This site on the copper chaperone PCu(A)C from Oceanospirillaceae poses a mixed chemical problem. An exposed strand offers backbone hydrogen bonds, its methionines need nonpolar cover, and the charged residues nearby need polar partners. The binder is an antibody Fv, numbered sequentially along each chain. All structures and binding changes here are computed predictions, not observations.

Target: MKKLITLLSALTLSVSVFAEVEVNHPYARAVPPGQPNSAAFMMLKNHSSDAVALTSAESSVAKAVELHTHTQADGVMKMRRISEIDIAANTTVELKPGGHHIMLIGLNRNLAIDETIDLKLNFNDGSSQQLEVKVQDVMTAMSKKHSH

Starting Fv: VH: QVQLVQSGAEVKKPGSSVKVSCKASGGSFSDFAYGWVRQAPGQGLEWVGSVIASDGKTNYARKFQGRVTITADKSSNIAYMELTSLRFEDTAVYYCARYMAYEYKGVIFGFGYALAVWGQGTTVTVSS VL: QSALTQPPSASGSPGQSVTISCTGTYNDVGYLSAVSWYQQHAGKVPKLMIFEVGVRFSGVPDRFSGSKSGNTASLTVSGLQAEDEADYYCSSYDYRNGRFVFGGGTKLTVL

This is the structural model for those sequences.
Amino acid sequence: MKKLITLLSALTLSVSVFAEVEVNHPYARAVPPGQPNSAAFMMLKNHSSDAVALTSAESSVAKAVELHTHTQADGVMKMRRISEIDIAANTTVELKPGGHHIMLIGLNRNLAIDETIDLKLNFNDGSSQQLEVKVQDVMTAMSKKHSH
Amino acid sequence: QVQLVQSGAEVKKPGSSVKVSCKASGGSFSDFAYGWVRQAPGQGLEWVGSVIASDGKTNYARKFQGRVTITADKSSNIAYMELTSLRFEDTAVYYCARYMAYEYKGVIFGFGYALAVWGQGTTVTVSS
Amino acid sequence: QSALTQPPSASGSPGQSVTISCTGTYNDVGYLSAVSWYQQHAGKVPKLMIFEVGVRFSGVPDRFSGSKSGNTASLTVSGLQAEDEADYYCSSYDYRNGRFVFGGGTKLTVL
Repeated sequence: MKKLITLLSALTLSVSVFAEVEVNHPYARAVPPGQPNSAAFMMLKNHSSDAVALTSAESSVAKAVELHTHTQADGVMKMRRISEIDIAANTTVELKPGGHHIMLIGLNRNLAIDETIDLKLNFNDGSSQQLEVKVQDVMTAMSKKHSH
Repeated sequence: QVQLVQSGAEVKKPGSSVKVSCKASGGSFSDFAYGWVRQAPGQGLEWVGSVIASDGKTNYARKFQGRVTITADKSSNIAYMELTSLRFEDTAVYYCARYMAYEYKGVIFGFGYALAVWGQGTTVTVSS
Repeated sequence: QSALTQPPSASGSPGQSVTISCTGTYNDVGYLSAVSWYQQHAGKVPKLMIFEVGVRFSGVPDRFSGSKSGNTASLTVSGLQAEDEADYYCSSYDYRNGRFVFGGGTKLTVL
């Protein structure tokens, strides 16, 4: 009556990779009660010499968080999911209304002006960033941008 | 292709009313929002009001409050604008237009604030 | 009522760039990303060109661009062509009051 089983645990050490992408002016769009969806916007600055991509995001306020772009037909802006948002070396990409953006799908609460939401960004280099994102009306995030 | 076809020109006396129709064809009606814009002779564009076809919610420019009624009839795919107590300065071309809409997986979930599809216009002349 | 101020006229020669301004207040232009631009040829129906400050409507040539700084929105027409001669209107929307407003219009002349 002897049970000798050595528990072999393979501990893989996860090395946290610091993001080389700087996130500036993150905000989420305020929506009235009963709206099922909203969006988040920001500036993504890649300080590295290598291209990086935003591959996914997560938030507790939504059933799903997707990366989106759009097409237009007959006065309808058709949102479509994309797998990633590429950020070329030493560039800045703006996530904005009418451009690439982060879609918050199936909101579990209303998003009122001045509230905050959680948002986690995951990048293809293995890094992530946890953000506290202020809910704003879209206009407060439209500070001047140079060039187009 | 969606088209907005408006009713024909109207000549009205001061103090009377006019009701302009805007029929949507070639697409869904009840999923959209519709706006009304007028243009007096030689003048600029002026927003009158809007309606969301799905629930009939309206919004009117302050200067038209109390004189304008905007409706949407989902059974006929027609939006209407009625303007009462007509004055000479109400002489204008009245346009209906459909707002930009946002769609995901076949479902309209919101509207933009741009007027994307325009009707041909209806001339309303107020004269004695 | 024109809550948004546009110059009454603008002009340029073919191939040049022209910028048309649309000035409001913080609550009109500065507050929302809802500025749109419409083109209207004489005797024709208005046509949406730009919405959400800088997004081109489908089929609009890329020589039309929009931007905003503070309480002033701008429409830039580069590589000016004869068919660009028209009236141009800006518009904005106040989410809190539900108010849609047009600028007074700018007559663009191609010389």

Initially, heavy-chain CDR-H3 pairs with the target's backbone at G75, M77 and M79, while light-chain CDR-L2 meets target Q72. This design is the first reference, the running best against which edits are judged.

## Round 1

The edits are light-chain Y31->G and Y95->S. Y31 grazes target I113 and D137, and Y95 has no lasting contact. Predicted binding is essentially unchanged, so the reference stays. G31 still brushes D137 and S95 finds no partner, suggesting that neither tyrosine contributes much.

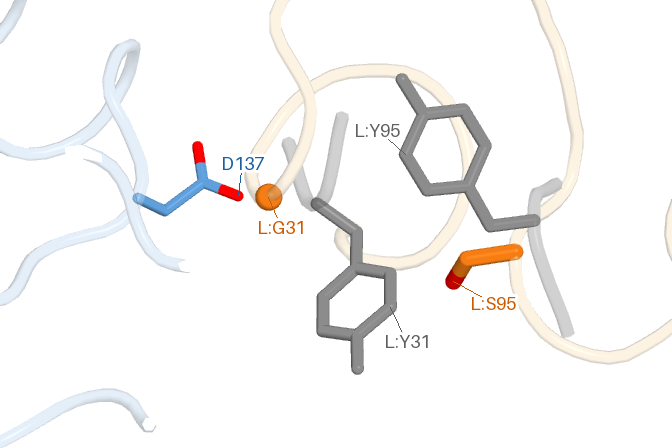
Light-chain Y31->G and Y95->S near target D137, with old side chains gray, new ones orange and target residues blue. Only one of the repeated predictions is pictured each time, with dashes for its possible hydrogen bonds; the text follows the consensus of the predictions, so the two can differ.

## Round 2

Heavy-chain A101->F changes a residue backbone-bonded to target G75 and M77, while light-chain F51->V shrinks a framework ring lying against Q72 and M77. The variant is predicted to bind more weakly and is dropped. F101 keeps the hydrogen bonds, but V51 hardly reaches M77, the pose moves, and heavy-chain M100 leaves V76. Either added bulk or lost methionine cover could be responsible.

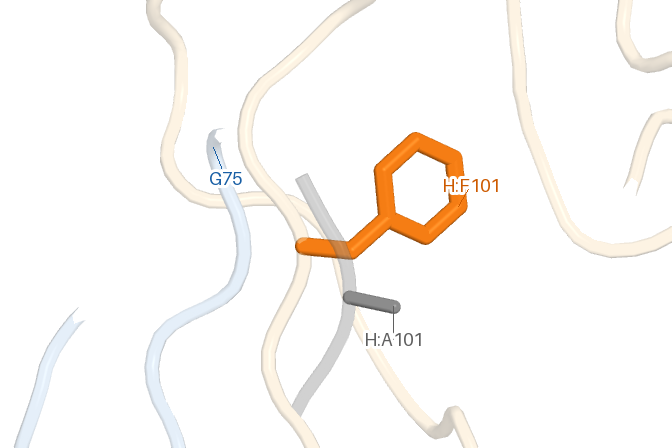
Heavy-chain A101->F beside target G75.

## Round 3

Light-chain Y31->R and Y95->R revisit the tyrosines, the first skimming target I113 and D137, the second free. Expected affinity holds level, and the reference stands. R31 forms a salt bridge with D137, and in a shifted pose heavy-chain M100 and Y113 reach M77 and T140. Giving up water may offset what an exposed ion pair gains.

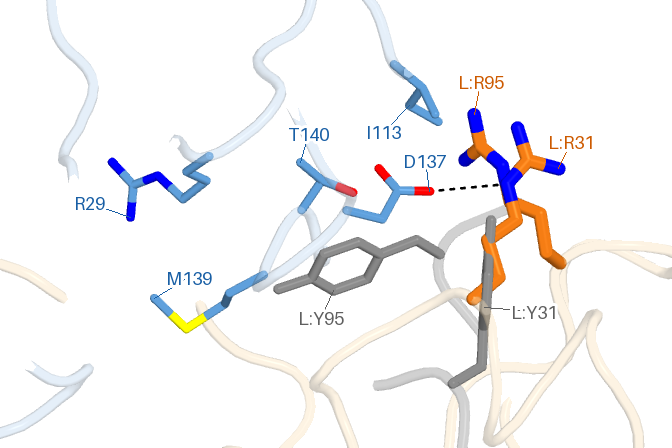
Light-chain Y31->R and Y95->R with target R29, I113, D137, M139 and T140.

## Round 4

Heavy-chain E103->I and A116->N accompany light-chain G30->F and Y95->I. E103 pairs its backbone with target M77 and M79, A116 brushes G75, and the others have no stable contact. By the model, this variant is less likely to bind, and it is discarded. It cannot be placed reliably, so contacts offer no explanation.

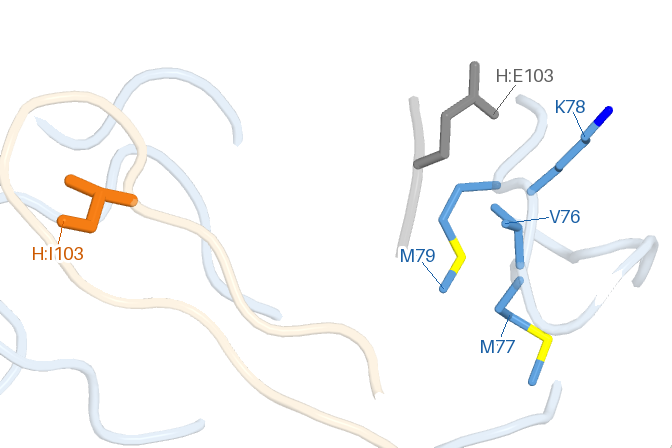
Heavy-chain E103->I, overlaid on the earlier pose, along target V76 to M79.

## Round 5

Heavy-chain R98->I, Y102->F and Y104->H come with light-chain Y26->N, which lies off the interface. R98 hydrogen-bonds to the backbone of target D74, Y102 covers M77 and M79, and Y104 bonds to E66 while resting on H68 and M79. The set is predicted to impair binding severely and is not kept. No dependable pose emerges, perhaps because several CDR-H3 anchors change at once.

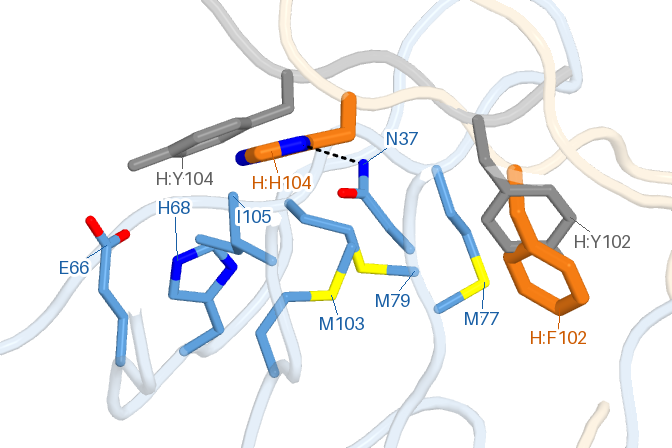
Heavy-chain Y104->H and Y102->F among target E66, H68, M77 and M79.

## Round 6

Heavy-chain A101->G alters the backbone partner of target G75 and M77, and light-chain G30->K a position without contacts. The model finds binding about as likely as before, leaving the reference in place. G101 retains the pairing, which apparently needs no methyl group. K30 stays free, and new packing by heavy-chain Y99 on M142 and I108 on V76 and K144 brings no net benefit.

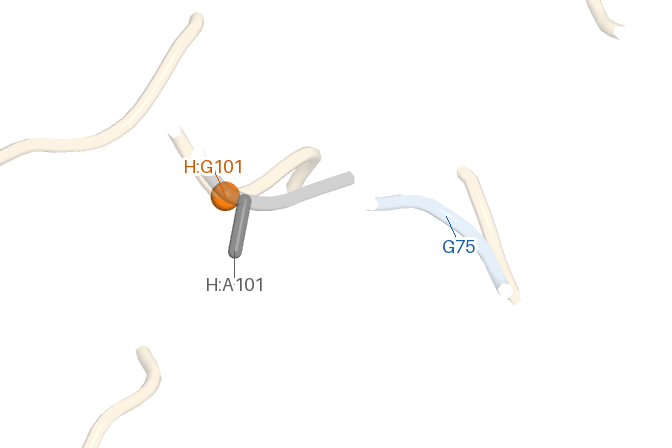
Heavy-chain A101->G next to target G75.

## Round 7

Heavy-chain F111->W and light-chain Y95->V replace rings that have no persistent target contact. The pair is expected to enhance affinity and becomes the reference. W111 lies against target M142 and K144 and pairs backbones with M142, while V95 remains free. Light-chain L32 and A34 also gain packing on D137 and M139, and heavy-chain V2 on D74. The larger indole plausibly helps, though it is not tested alone.

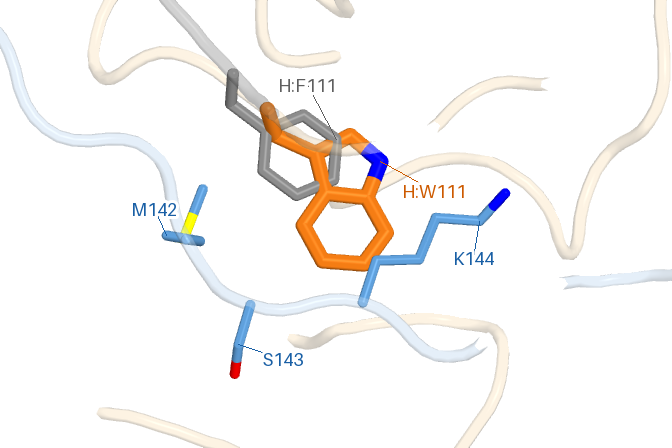
Heavy-chain F111->W with target M142, S143 and K144.

## Round 8

Heavy-chain Y104->D removes the ring that meets target E66, H68 and M79. Light-chain L32->G changes a residue that touches I113 and D137 and backbone-bonds to the latter. Predicted binding is much weaker, and neither edit survives. D104 only grazes M79, and G32 only D137 and V138. Both surrender nonpolar surface, and aspartate may also be repelled by E66.

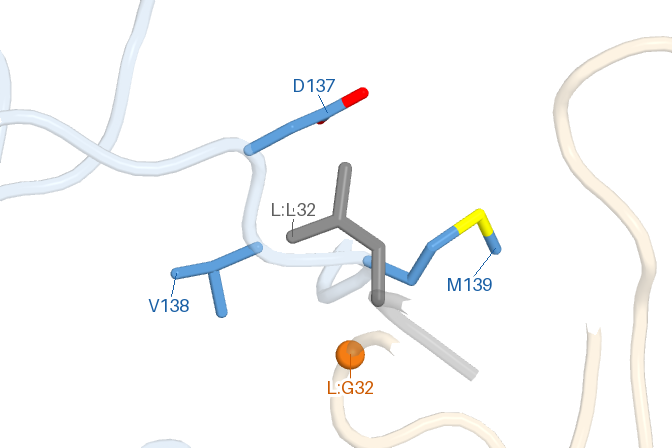
Light-chain L32->G near target D137, V138 and M139, with the old binder overlaid on the new pose.

## Round 9

Heavy-chain K57->T and A101->S join light-chain G30->K and Y31->R. K57 contacts nothing, A101 pairs with target G75 and M77, G30 skims D137, and Y31 skims I113 and D137. This design is predicted to bind more tightly and takes over as reference.

S101 preserves the pairing, T57 and K30 are free, and R31 makes only glancing contact. The pose shifts: heavy-chain M100, Y102 and F109 gain packing on M77, M79 and N37 respectively, while F109 leaves M79 and W111 loses its bond to M142. The benefit may come from this reseating, which cannot be traced to one edit.

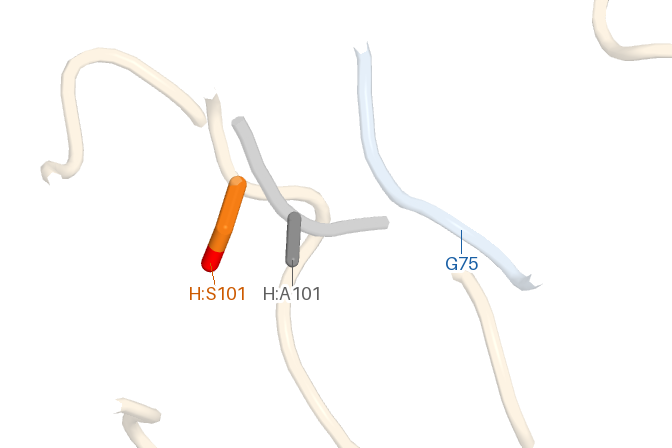
Heavy-chain A101->S beside target G75.

## Round 10

The edits are heavy-chain R98->G and Y102->H, with light-chain L32->V and S58->T. R98 bonds to target D74, Y102 covers M77 and M79, L32 brushes D137, and S58 holds Q72 through packing and a backbone hydrogen bond. The model makes binding far less likely, so the reference remains. The pose is unresolved, as in round 5, which also replaces R98 and Y102.

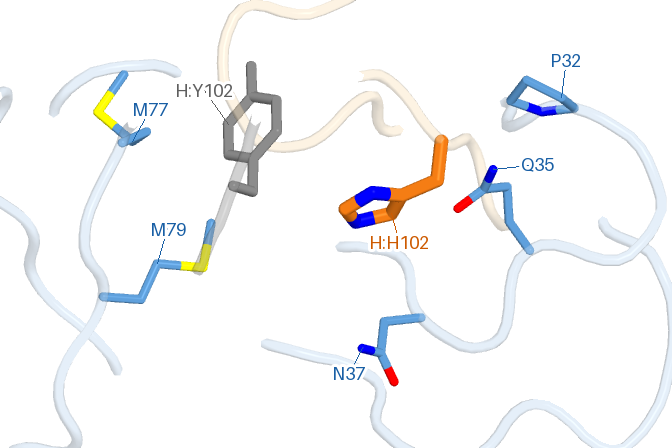
Heavy-chain Y102->H, overlaid on the earlier pose, near target N37, M77 and M79.

## Round 11

Heavy-chain Y102->I and W111->D are combined with light-chain R31->N and V55->Q. Y102 rests on target M77 and M79, and V55 on P97 and G98, while W111 now only grazes Q35, and R31 grazes I113 and D137. These edits are expected to reduce affinity sharply and are abandoned. Without a reliable pose, loss of nonpolar and aromatic surface is only a guess at the cause.

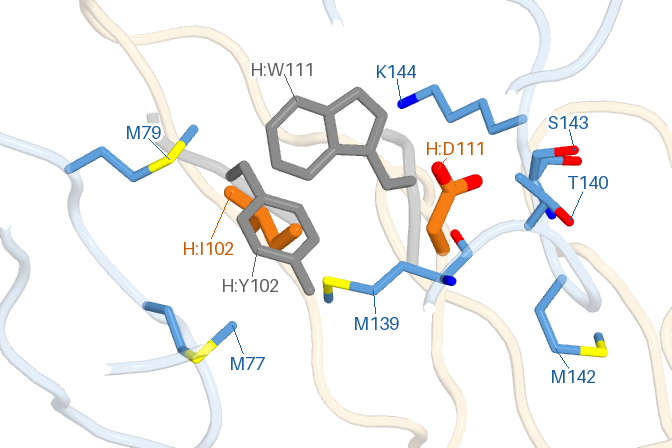
Heavy-chain W111->D and Y102->I with target M77, M79, M142 and K144.

## Round 12

Heavy-chain Y99->E and G110->N come with light-chain E52->D and F57->P. Y99 brushes target G75, G110 backbone-bonds to Q35, E52 forms a salt bridge with R29, and F57 lies on G75. The combination is predicted to improve binding and becomes the reference.

D52 keeps the bridge and adds packing on V138, whereas E99, N110 and P57 make only slight contacts. Light-chain R31 now bridges to D137 and heavy-chain F109 returns to M79, although heavy-chain M100 and light-chain S58 lose some packing. The shorter acid may let the surfaces sit closer.

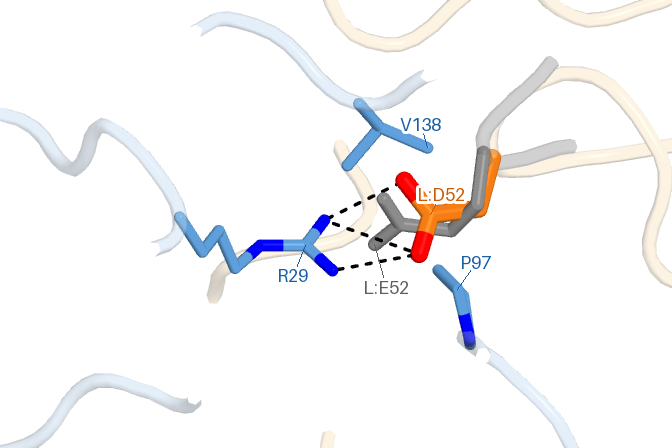
Light-chain E52->D among target R29, P97 and V138.

## Round 13

Heavy-chain Y104->W and A116->N accompany light-chain S33->L and R96->L. Y104 bonds to target E66 and also lies against H68, M79 and I105. S33 bonds to D137, while A116 and R96 skim G75 and I113. The variant is predicted to bind far more weakly and is set aside.

W104 and L33 pack broadly but lose their hydrogen bonds, N116 bonds to G75, and L96 is free. Despite a new salt bridge from light-chain K30 to D114, the light-chain R31 bridge and the heavy-chain S101 bond to G75 disappear. Extra packing seems a poor substitute for polar partners at the target's acids.

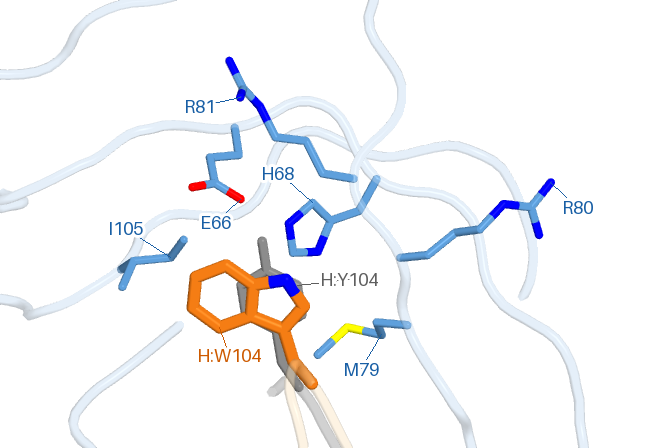
Heavy-chain Y104->W among target E66, H68, M79 and I105.

## Round 14

Heavy-chain S54->K changes a position without contacts, and light-chain D52->E lengthens the acid that meets target R29 and V138. Expected affinity falls, and the reference holds. E52 keeps the bridge but leaves V138, heavy-chain F109 loses M79, and light-chain V95 loses P32. Since K54 touches nothing, the acid's length is the likelier cause, consistent with round 12.

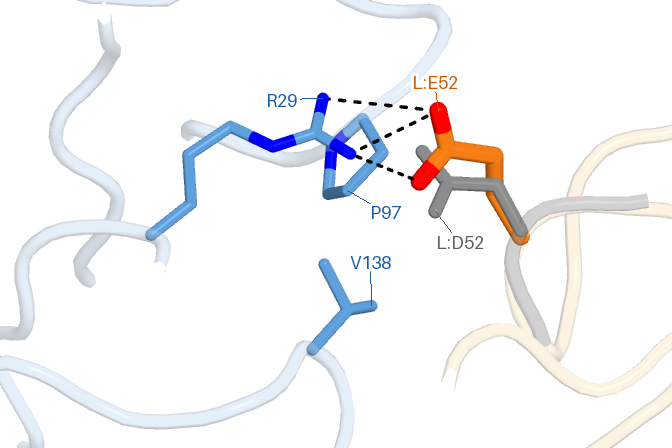
Light-chain D52->E with target R29, P97 and V138.

## Round 15

Heavy-chain Y102->R and Y113->F join light-chain R56->K and R96->Y. Y102 covers target M77 and M79, Y113 rests on P32, R56 backbone-bonds to Q72, and R96 brushes I113. By the model the variant is less likely to bind, and it is not adopted. K56 keeps its bond and Y96 gains P33, but F113 loses P32. R102 still covers the methionines, yet brings positive charge near target R29, a probable penalty.

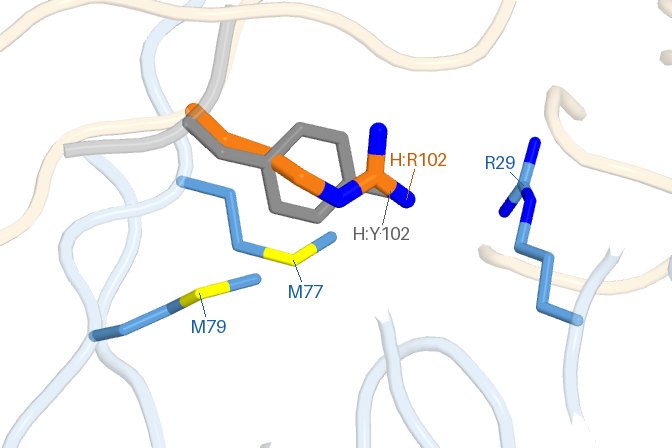
Heavy-chain Y102->R near target R29, M77 and M79.

## What the target wants

The best design comes from round 12 and carries the edits of rounds 7, 9 and 12. It has a confidently modelled interface and is predicted to bind far more tightly than the start.

Final Fv: VH: QVQLVQSGAEVKKPGSSVKVSCKASGGSFSDFAYGWVRQAPGQGLEWVGSVIASDGTTNYARKFQGRVTITADKSSNIAYMELTSLRFEDTAVYYCAREMSYEYKGVIFNWGYALAVWGQGTTVTVSS VL: QSALTQPPSASGSPGQSVTISCTGTYNDVKRLSAVSWYQQHAGKVPKLMIFDVGVRPSGVPDRFSGSKSGNTASLTVSGLQAEDEADYYCSSYDVRNGRFVFGGGTKLTVL

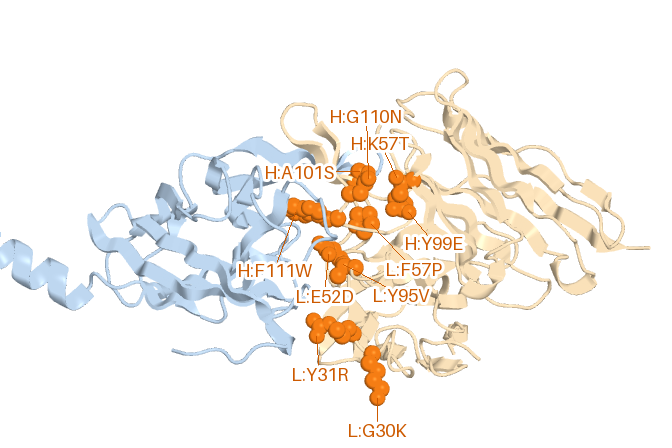
The final complex, with the target pale blue, the binder pale orange and side chains changed from the start as orange spheres.

The predictions favor backbone pairing of heavy-chain 101 and 103 with target G75, M77 and M79, with a small residue at 101 and R98 holding neighboring D74. They favor aromatic cover for the methionines, from heavy-chain Y102, Y104, F109 and W111 and light-chain F51. In the final model, W111 sits against R29, V31, N37 to A39, M79 and M103, so its placement varies considerably across the run.

Around that core, the favored partners are polar: heavy-chain Y104 for target E66, light-chain R31 and S33 for D137, and the short light-chain D52 for R29. The backbone of light-chain R56 and S58 holds Q72.

The predictions argue against positive charge near R29, an acid near E66, and trading hydrogen bonds for bulk. Every variant replacing heavy-chain R98, Y102 or Y104 fares worse, but each carries other edits too, so these preferences remain inferences.